# Fitting a nanobody to a helix, a strand and a loop

How can one binder cover greasy side chains, satisfy exposed backbone and accommodate charges, all on the same small surface? That was the problem posed by a bacterial DUF2093 domain-containing protein, and the binder here was a nanobody. Nothing was measured: all structures and binding effects are computed predictions.

Target sequence: MLTTPAGRLARLHYLPGTFRQLSPGDHVLCAVTGAKIPLDLLRYWSAERQEAYASAEISTKRLLGQV

Starting nanobody: QVQLVETGGGLVQPGGSLRLSCTASGFTDSNYFMNWVRQAPGKGLEWLSGIDSNGGTTYYADSVKGRFTISRDNAKNTLYLQMNSLQPDDTAVYFCAKLKLSDRYGGGGGNVTFYWGQGTQVTVSS

Predicted starting complex, target first:
């Protein structure tokens, strides 16, 4: 019987070109909005800040210090 | 060497229009988000508008919706901002800004980094 990580928050380690999953889970949260980001849809993150972002717009505002 | 160079600023009367250009060079990535940001005298940075790599999705701050239009010409690596109905409180240095993804194959996810140019001055005064 396979145990699915559905509904669980994953811990990730972010690298410039990829991420490594550190704990079971199927999503992370946007650091700015709190929105759930499924791991297979995760596109934007900061390795320096170890943060994930829901969109390019949110990423931009975060990096500009406006959120 | 990556560069963003803004042009098209100047002095304009209230109610007037300007078109800003930003030429990007030295970038090798194919998937990036481009933006306009301004800084008024004595104020912080204000994000105004953004556009995705193919021009299909545009974003605007409430303060400029309906007056400003972002566009891009990918063949020329140039970003534009058409500014209409300019008022004195639009006076600022306007910066072109690029969000770059660090991906191995293009189009995938990655670490975000941010580049911007030197800016171009827009002054709205009678």
């Amino acid at each position: 019987m396979l145990t699915t990580p559905a509904g669980r928050l994953a811990r990730l380690h972010y690298l410039p070109g990829t991420f490594r999953q550190l704990s079971p889970g199927d999503h992370v949260l946007c650091a700015v909005t709190g929105a759930k980001i499924p791991l297979d849809l995760l596109r934007y993150w900061s390795a320096e800040r170890q943060e994930a972002y829901a969109s390019a717009e949110i990423s931009t505002k975060r990096l500009l210090g406006q959120v | 060497q990556v560069q963003l160079v803004e042009t098209g600023g100047g002095l304009v009367q209230p109610g007037g229009s300007l078109r800003l250009s930003c030429t990007a060079s030295g970038f090798t990535d194919s998937n990036y988000f481009m933006n306009w940001v301004r800084q008024a005298p004595g104020k912080g940075l204000e994000w105004l508008s953004g556009i995705d790599s193919n021009g299909g999705t545009t974003y605007y701050a409430d303060s400029v919706k309906g007056r400003f239009t972002i566009s891009r010409d990918n063949a020329k690596n140039t970003l534009y901002l058409q500014m209409n109905s300019l008022q004195p409180d639009d006076t600022a240095v306007y910066f072109c800004a690029k969000l770059k993804l660090s991906d191995r194959y293009g189009g995938g996810g990655g670490n975000v980094t941010f580049y911007w140019g030197q800016g171009t001055q827009v002054t709205v005064s009678s």

Residues are numbered sequentially along each chain, without an antibody numbering scheme. Each design made changes to the best nanobody so far, called the incumbent.

## CDR2 and CDR3 at the target's surface

The first design combined T57->N in CDR2 with S102->E in CDR3. The starting nanobody could not be placed reliably on the target, so neither old residue had assignable contacts. Set against it, the variant had superior predicted binding and became the incumbent. N57 made no lasting contact, and E102 only grazed target P16 and G17, which does little to explain the gain.

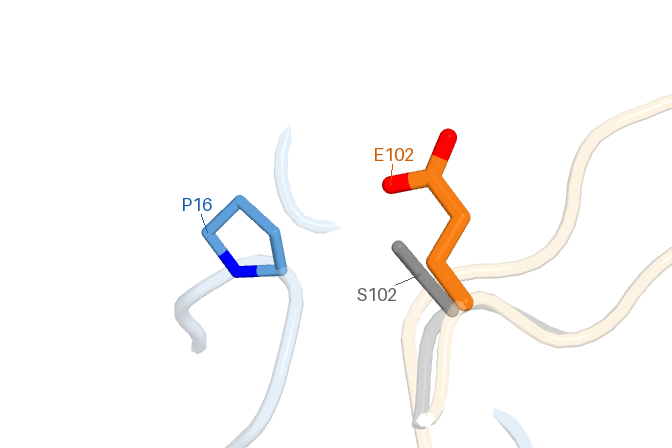
S102->E beside target P16, with the old side chain in gray, the new one in orange and the target in blue. Only one of the repeated predictions is pictured each time, with dashes for its possible hydrogen bonds; the discussion ignores those that don't recur across predictions.

Y59->N replaced a CDR2 tyrosine that rested against target E57. Built into the incumbent, it loosened predicted binding and was dropped. The model no longer settled on a binding position, perhaps because a small amide cannot replace the ring's broad surface.

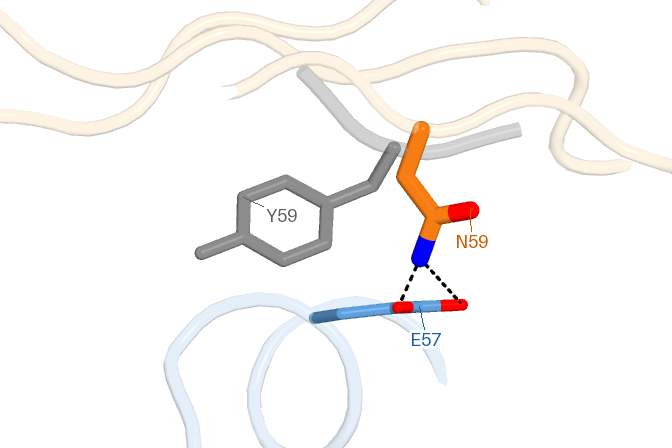
Y59->N beside target E57.

L99->F and G110->S came together in CDR3. L99 had lain against A56 and S59 of the target helix, while G110 made backbone-to-backbone hydrogen bonds with target R43 and W45. The predicted hold was far looser, with no reliable placement. Both changes added bulk, and either could have been responsible.

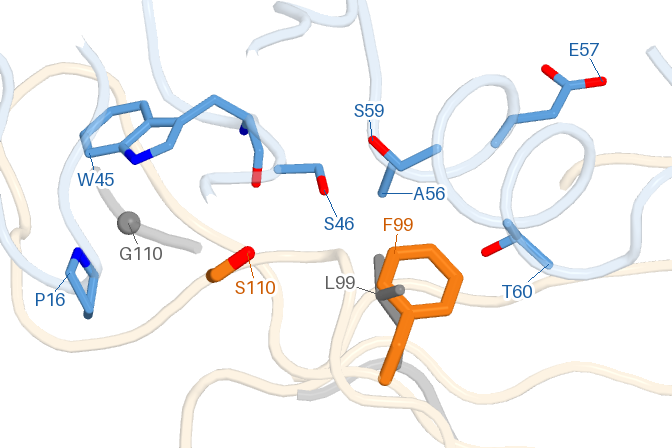
L99->F and G110->S laid onto the incumbent's pose, near target P16, W45, A56 and S59.

## Around target Y44

L101->I altered a CDR3 leucine that touched Y44 on the target strand. Compared with the incumbent, the variant was predicted to bind better, and it was carried forward. I101 still touched Y44. Elsewhere, binder Y105 gained contact with target T18, and binder G108 lost a backbone hydrogen bond to target R43. Branching closer to the backbone may have shifted the loop into a better overall fit.

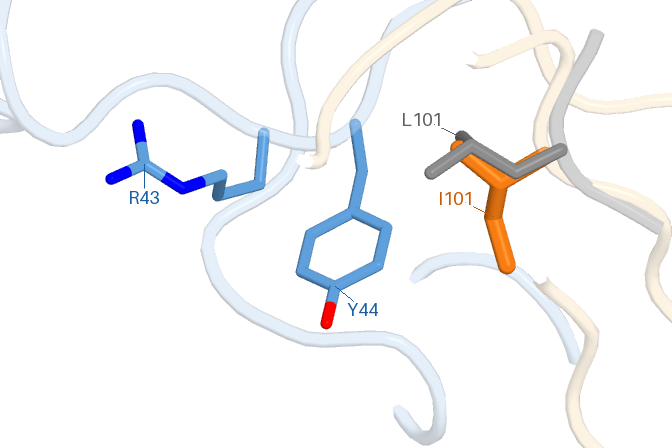
L101->I beside target R43 and Y44.

V112->L lengthened a CDR3 side chain nestled among target Y44, Y53, S59 and L63, at a position whose backbone paired with target W45. The change greatly weakened predicted binding. Leucine kept the backbone bond and added packing against W45, but both it and binder L99 lost touch with target S59. The extra carbon probably propped the loop away from the helix.

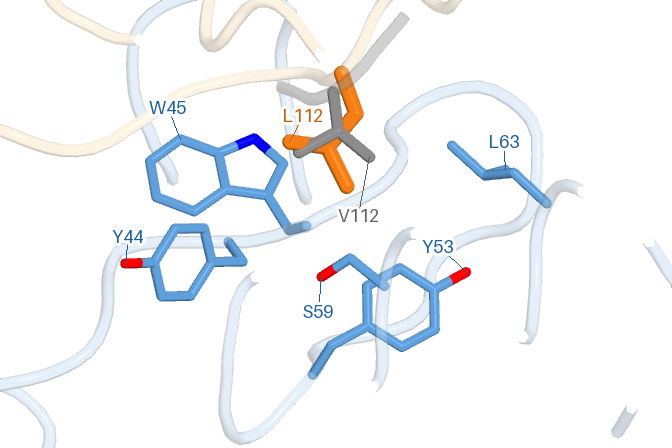
V112->L among target Y44, W45, Y53, S59 and L63.

The next design paired V112->L with L99->N, altering both that nestled valine and the leucine against target A56 and S59. Its predicted grip was far looser, and no dependable complex emerged. Since V112->L had been damaging alone, the cost of a polar residue at 99 remained unclear.

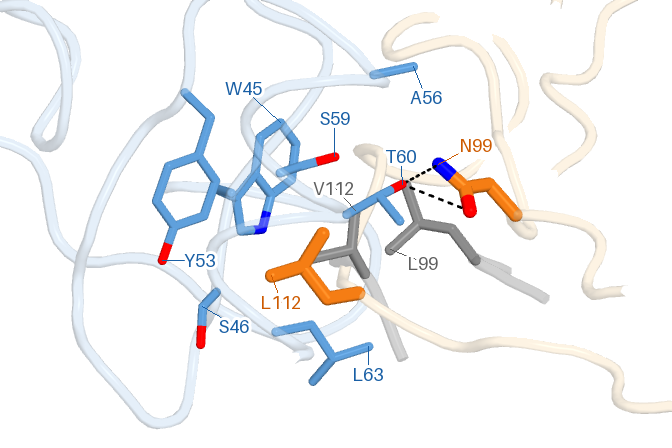
V112->L and L99->N near target W45, Y53, A56, S59 and L63.

## The strand's edge and its surroundings

G110->M put a side chain on the glycine bonded to the backbone of target R43 and W45. Against the incumbent, predicted binding was far inferior. The nanobody had no clear placement, suggesting that this close backbone approach depended on glycine's small size or flexibility.

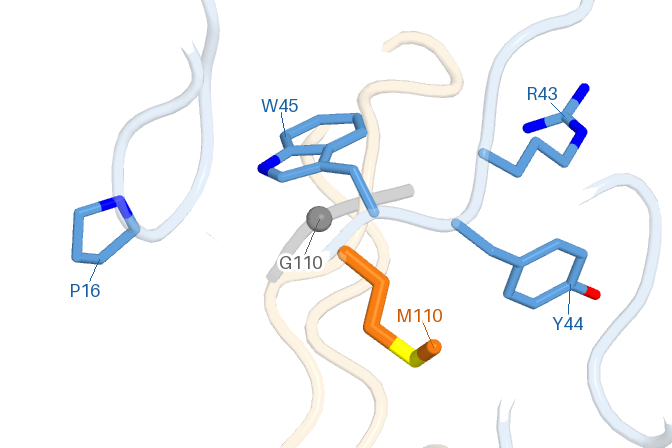
G110->M near target P16, R43, Y44 and W45.

Y59->D replaced the CDR2 tyrosine, which by now only brushed target E57. Introducing it sharply loosened modelled binding and left the docking uncertain. Repulsion from E57 may have contributed, but neutral asparagine had also fared badly, so loss of the ring was the common factor. So faint a contact does not explain the size of the effect.

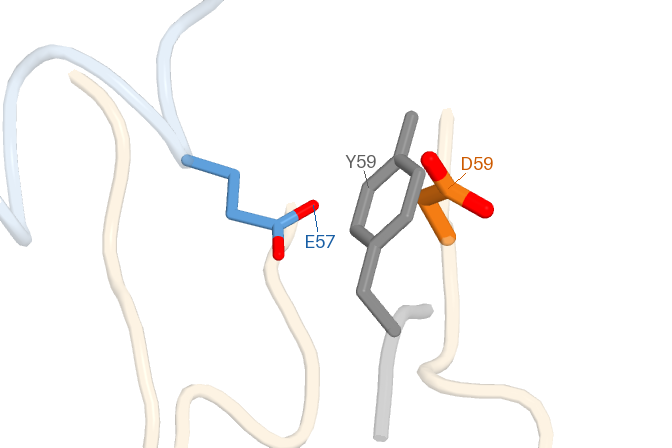
Y59->D beside target E57.

E102->R and G109->L changed a CDR3 glutamate lying against target P16 and a glycine skimming target R43 and W45. The expected hold was much weaker, with no trustworthy binding position. The charge reversal, the added bulk or both could have been the cause.

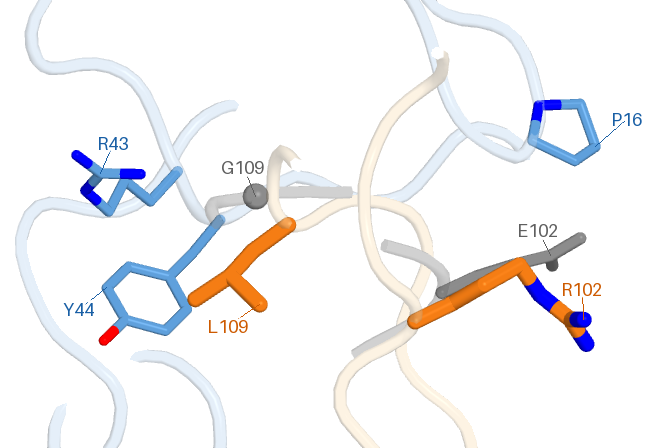
E102->R and G109->L near target P16, R43 and Y44.

## Between target P16 and A47

N111->L removed a CDR3 asparagine that linked two target loops. It lay against P16, shared a backbone-to-backbone hydrogen bond with it, and also hydrogen-bonded to the backbone of A47. Set against the incumbent, the variant had far poorer predicted binding and could not be placed with confidence. Leucine is similar in size but lacks the amide, so the bond to A47 probably mattered.

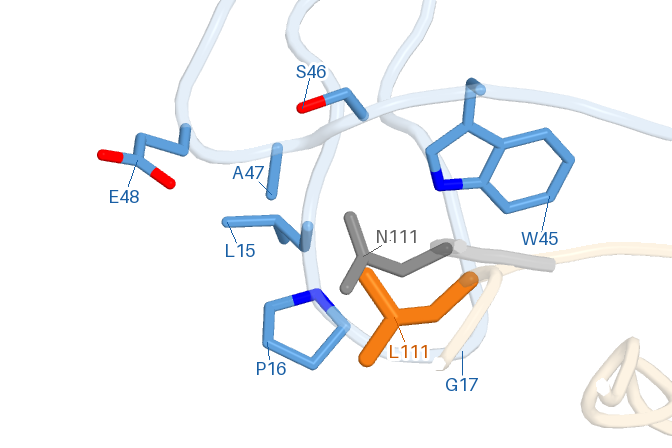
N111->L near target P16, W45, S46 and A47.

N111->L was then combined with Y105->G, removing both that amide and a CDR3 ring resting on target G17 and T18. Together they greatly loosened predicted binding, leaving no settled interface. The leucine alone had done likewise, so this revealed little about Y105.

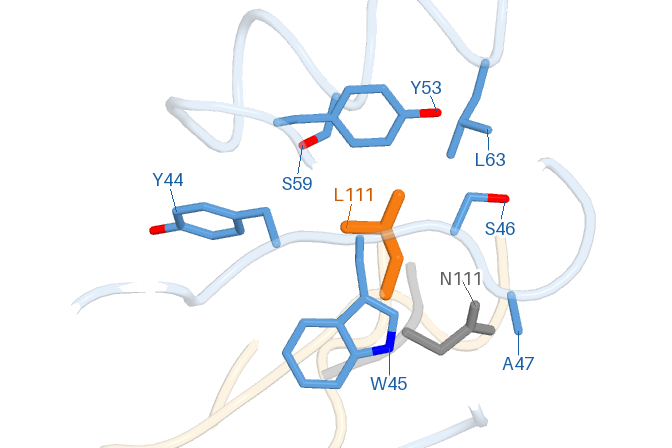
N111->L in the paired design, near target Y44, W45, S46 and A47.

N111->I put a differently branched hydrocarbon in place of the link between target P16 and A47. The computed hold was far looser, and the binding position was unresolved. Like leucine, isoleucine cannot offer a side-chain hydrogen bond, a likely reason for the loss.

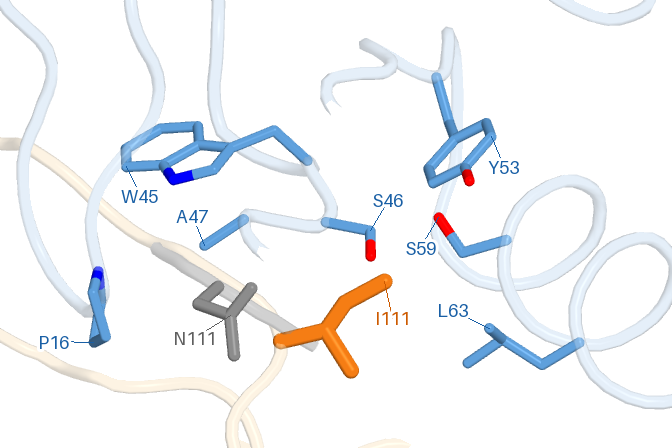
N111->I near target P16, W45, S46 and A47.

N111->Y exchanged the same bridging asparagine for an aromatic ring. Its predicted binding fell far below the incumbent's, again without a reliable complex. Tyrosine can form hydrogen bonds, but its hydroxyl presumably reached too far to stand in for the short amide.

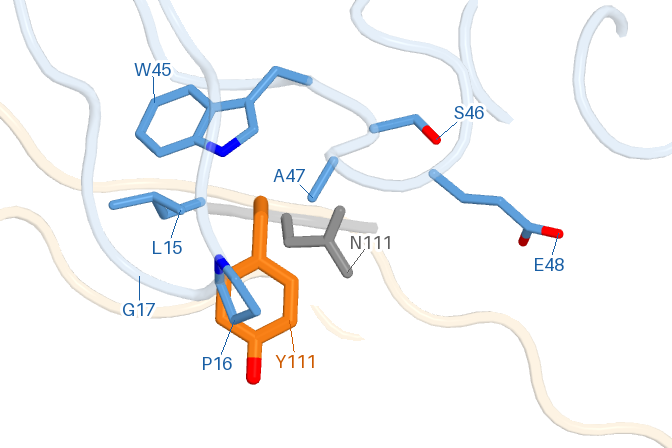
N111->Y near target L15, P16, A47 and E48.

## Along the strand and helix

G110->R placed a long, charged side chain on the glycine paired with target R43 and W45. In the incumbent, it severely weakened predicted binding and left the placement in doubt. R43 might have repelled it, but uncharged methionine had suffered too, pointing more toward crowding or backbone shape.

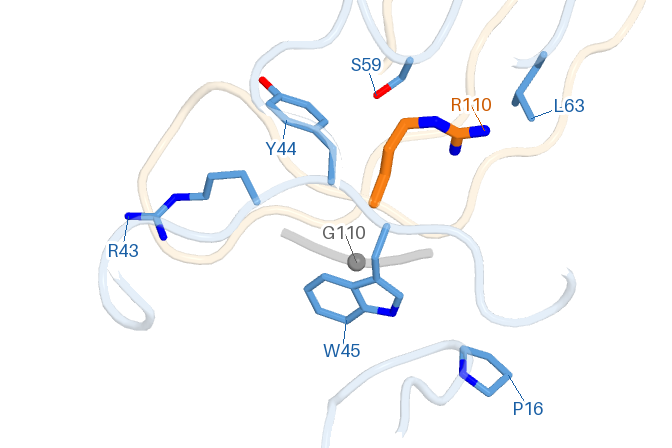
G110->R laid onto the incumbent's pose, near target P16, R43, Y44 and W45.

K100->R and F114->L changed two CDR3 residues. The lysine had no persistent target contact, while the phenylalanine lay across T60, L63 and L64 of the target helix. The predicted hold was far tighter, and this design became the incumbent. R100 also lacked a steady partner, and L114 kept L63 and L64 while giving up T60. A smaller hydrophobe may have seated better, or arginine may have helped indirectly, but the contacts do not settle which change mattered.

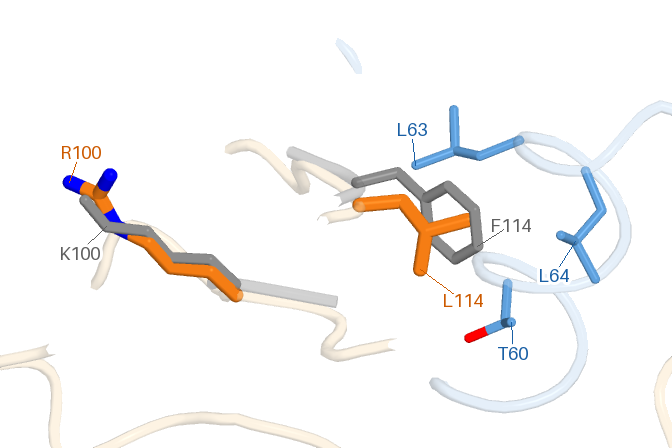
K100->R and F114->L, with target T60, L63 and L64.

G110->F added a ring to the glycine hydrogen-bonded to target R43 and W45. Compared with the new incumbent, its predicted binding was far inferior. F110 kept those bonds and even leaned on R43, but binder N111 lost its backbone bond to target P16, and binder V112 lost contact with target S59. A side chain here seemed to disturb its neighbors' fit, consistent with the other replacements of G110.

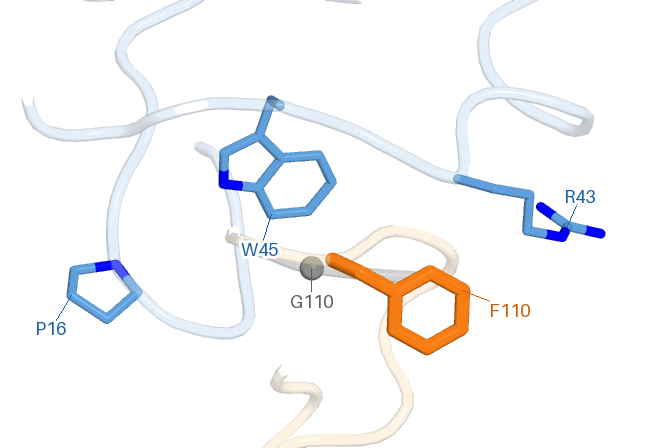
G110->F near target P16, R43 and W45.

F33->N in CDR1 came with L99->Y in CDR3. F33 had covered target A56 and E57, next to L99 on target A56 and S59. The pair greatly loosened predicted binding, and no credible docking remained. Removing a ring from one spot, crowding one into the other, or both may have spoiled the fit to the helix.

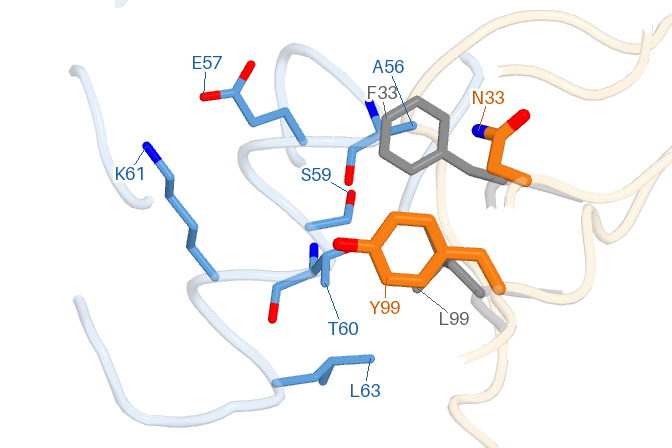
F33->N and L99->Y laid onto the incumbent's pose, near target A56, E57, S59 and T60.

## What this surface asks of a binder

The best design carried T57->N, K100->R, L101->I, S102->E and F114->L. It was predicted to bind far better than the start, with a confidently modelled interface.

Final nanobody: QVQLVETGGGLVQPGGSLRLSCTASGFTDSNYFMNWVRQAPGKGLEWLSGIDSNGGNTYYADSVKGRFTISRDNAKNTLYLQMNSLQPDDTAVYFCAKLRIEDRYGGGGGNVTLYWGQGTQVTVSS

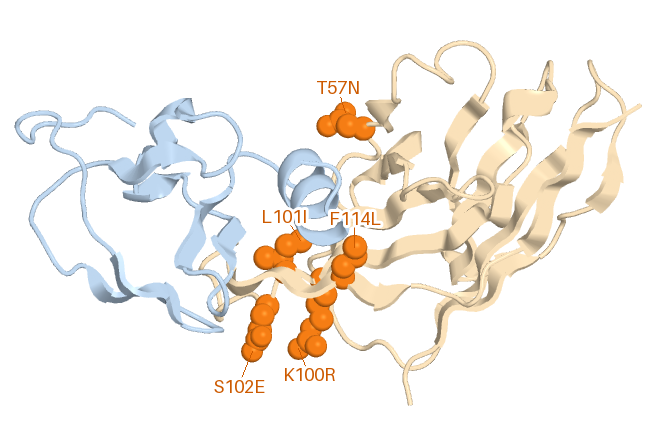
The final complex, with the target in pale blue, the binder in pale orange and side chains that differ from the start as orange spheres.

The predictions favor a CDR3 that runs backbone to backbone with the target at R43 and W45. That stretch did best with glycine at 110, a short amide at 111 to link target P16 and A47, and a compact valine at 112 among target Y44, Y53, S59 and L63. Nearby, isoleucine at 101 was preferred to leucine against target Y44, while binder E102 and R104 covered target P16 through T18.

Along the target helix, the favored surface is mostly hydrophobic. Binder F33 and L99 met target A56, and binder L114 met target L63 and L64, although none was changed alone. Framework V37, W47 and W116 gathered around target L64, and binder N35 touched target T60, but these were never varied.

The predictions argue against adding a side chain at 110, replacing the amide at 111 with a hydrocarbon or ring, lengthening 112, or trading binder Y59 for a small polar residue. At this site, an extra contact was not predicted to pay when it cost the neighboring residues their fit.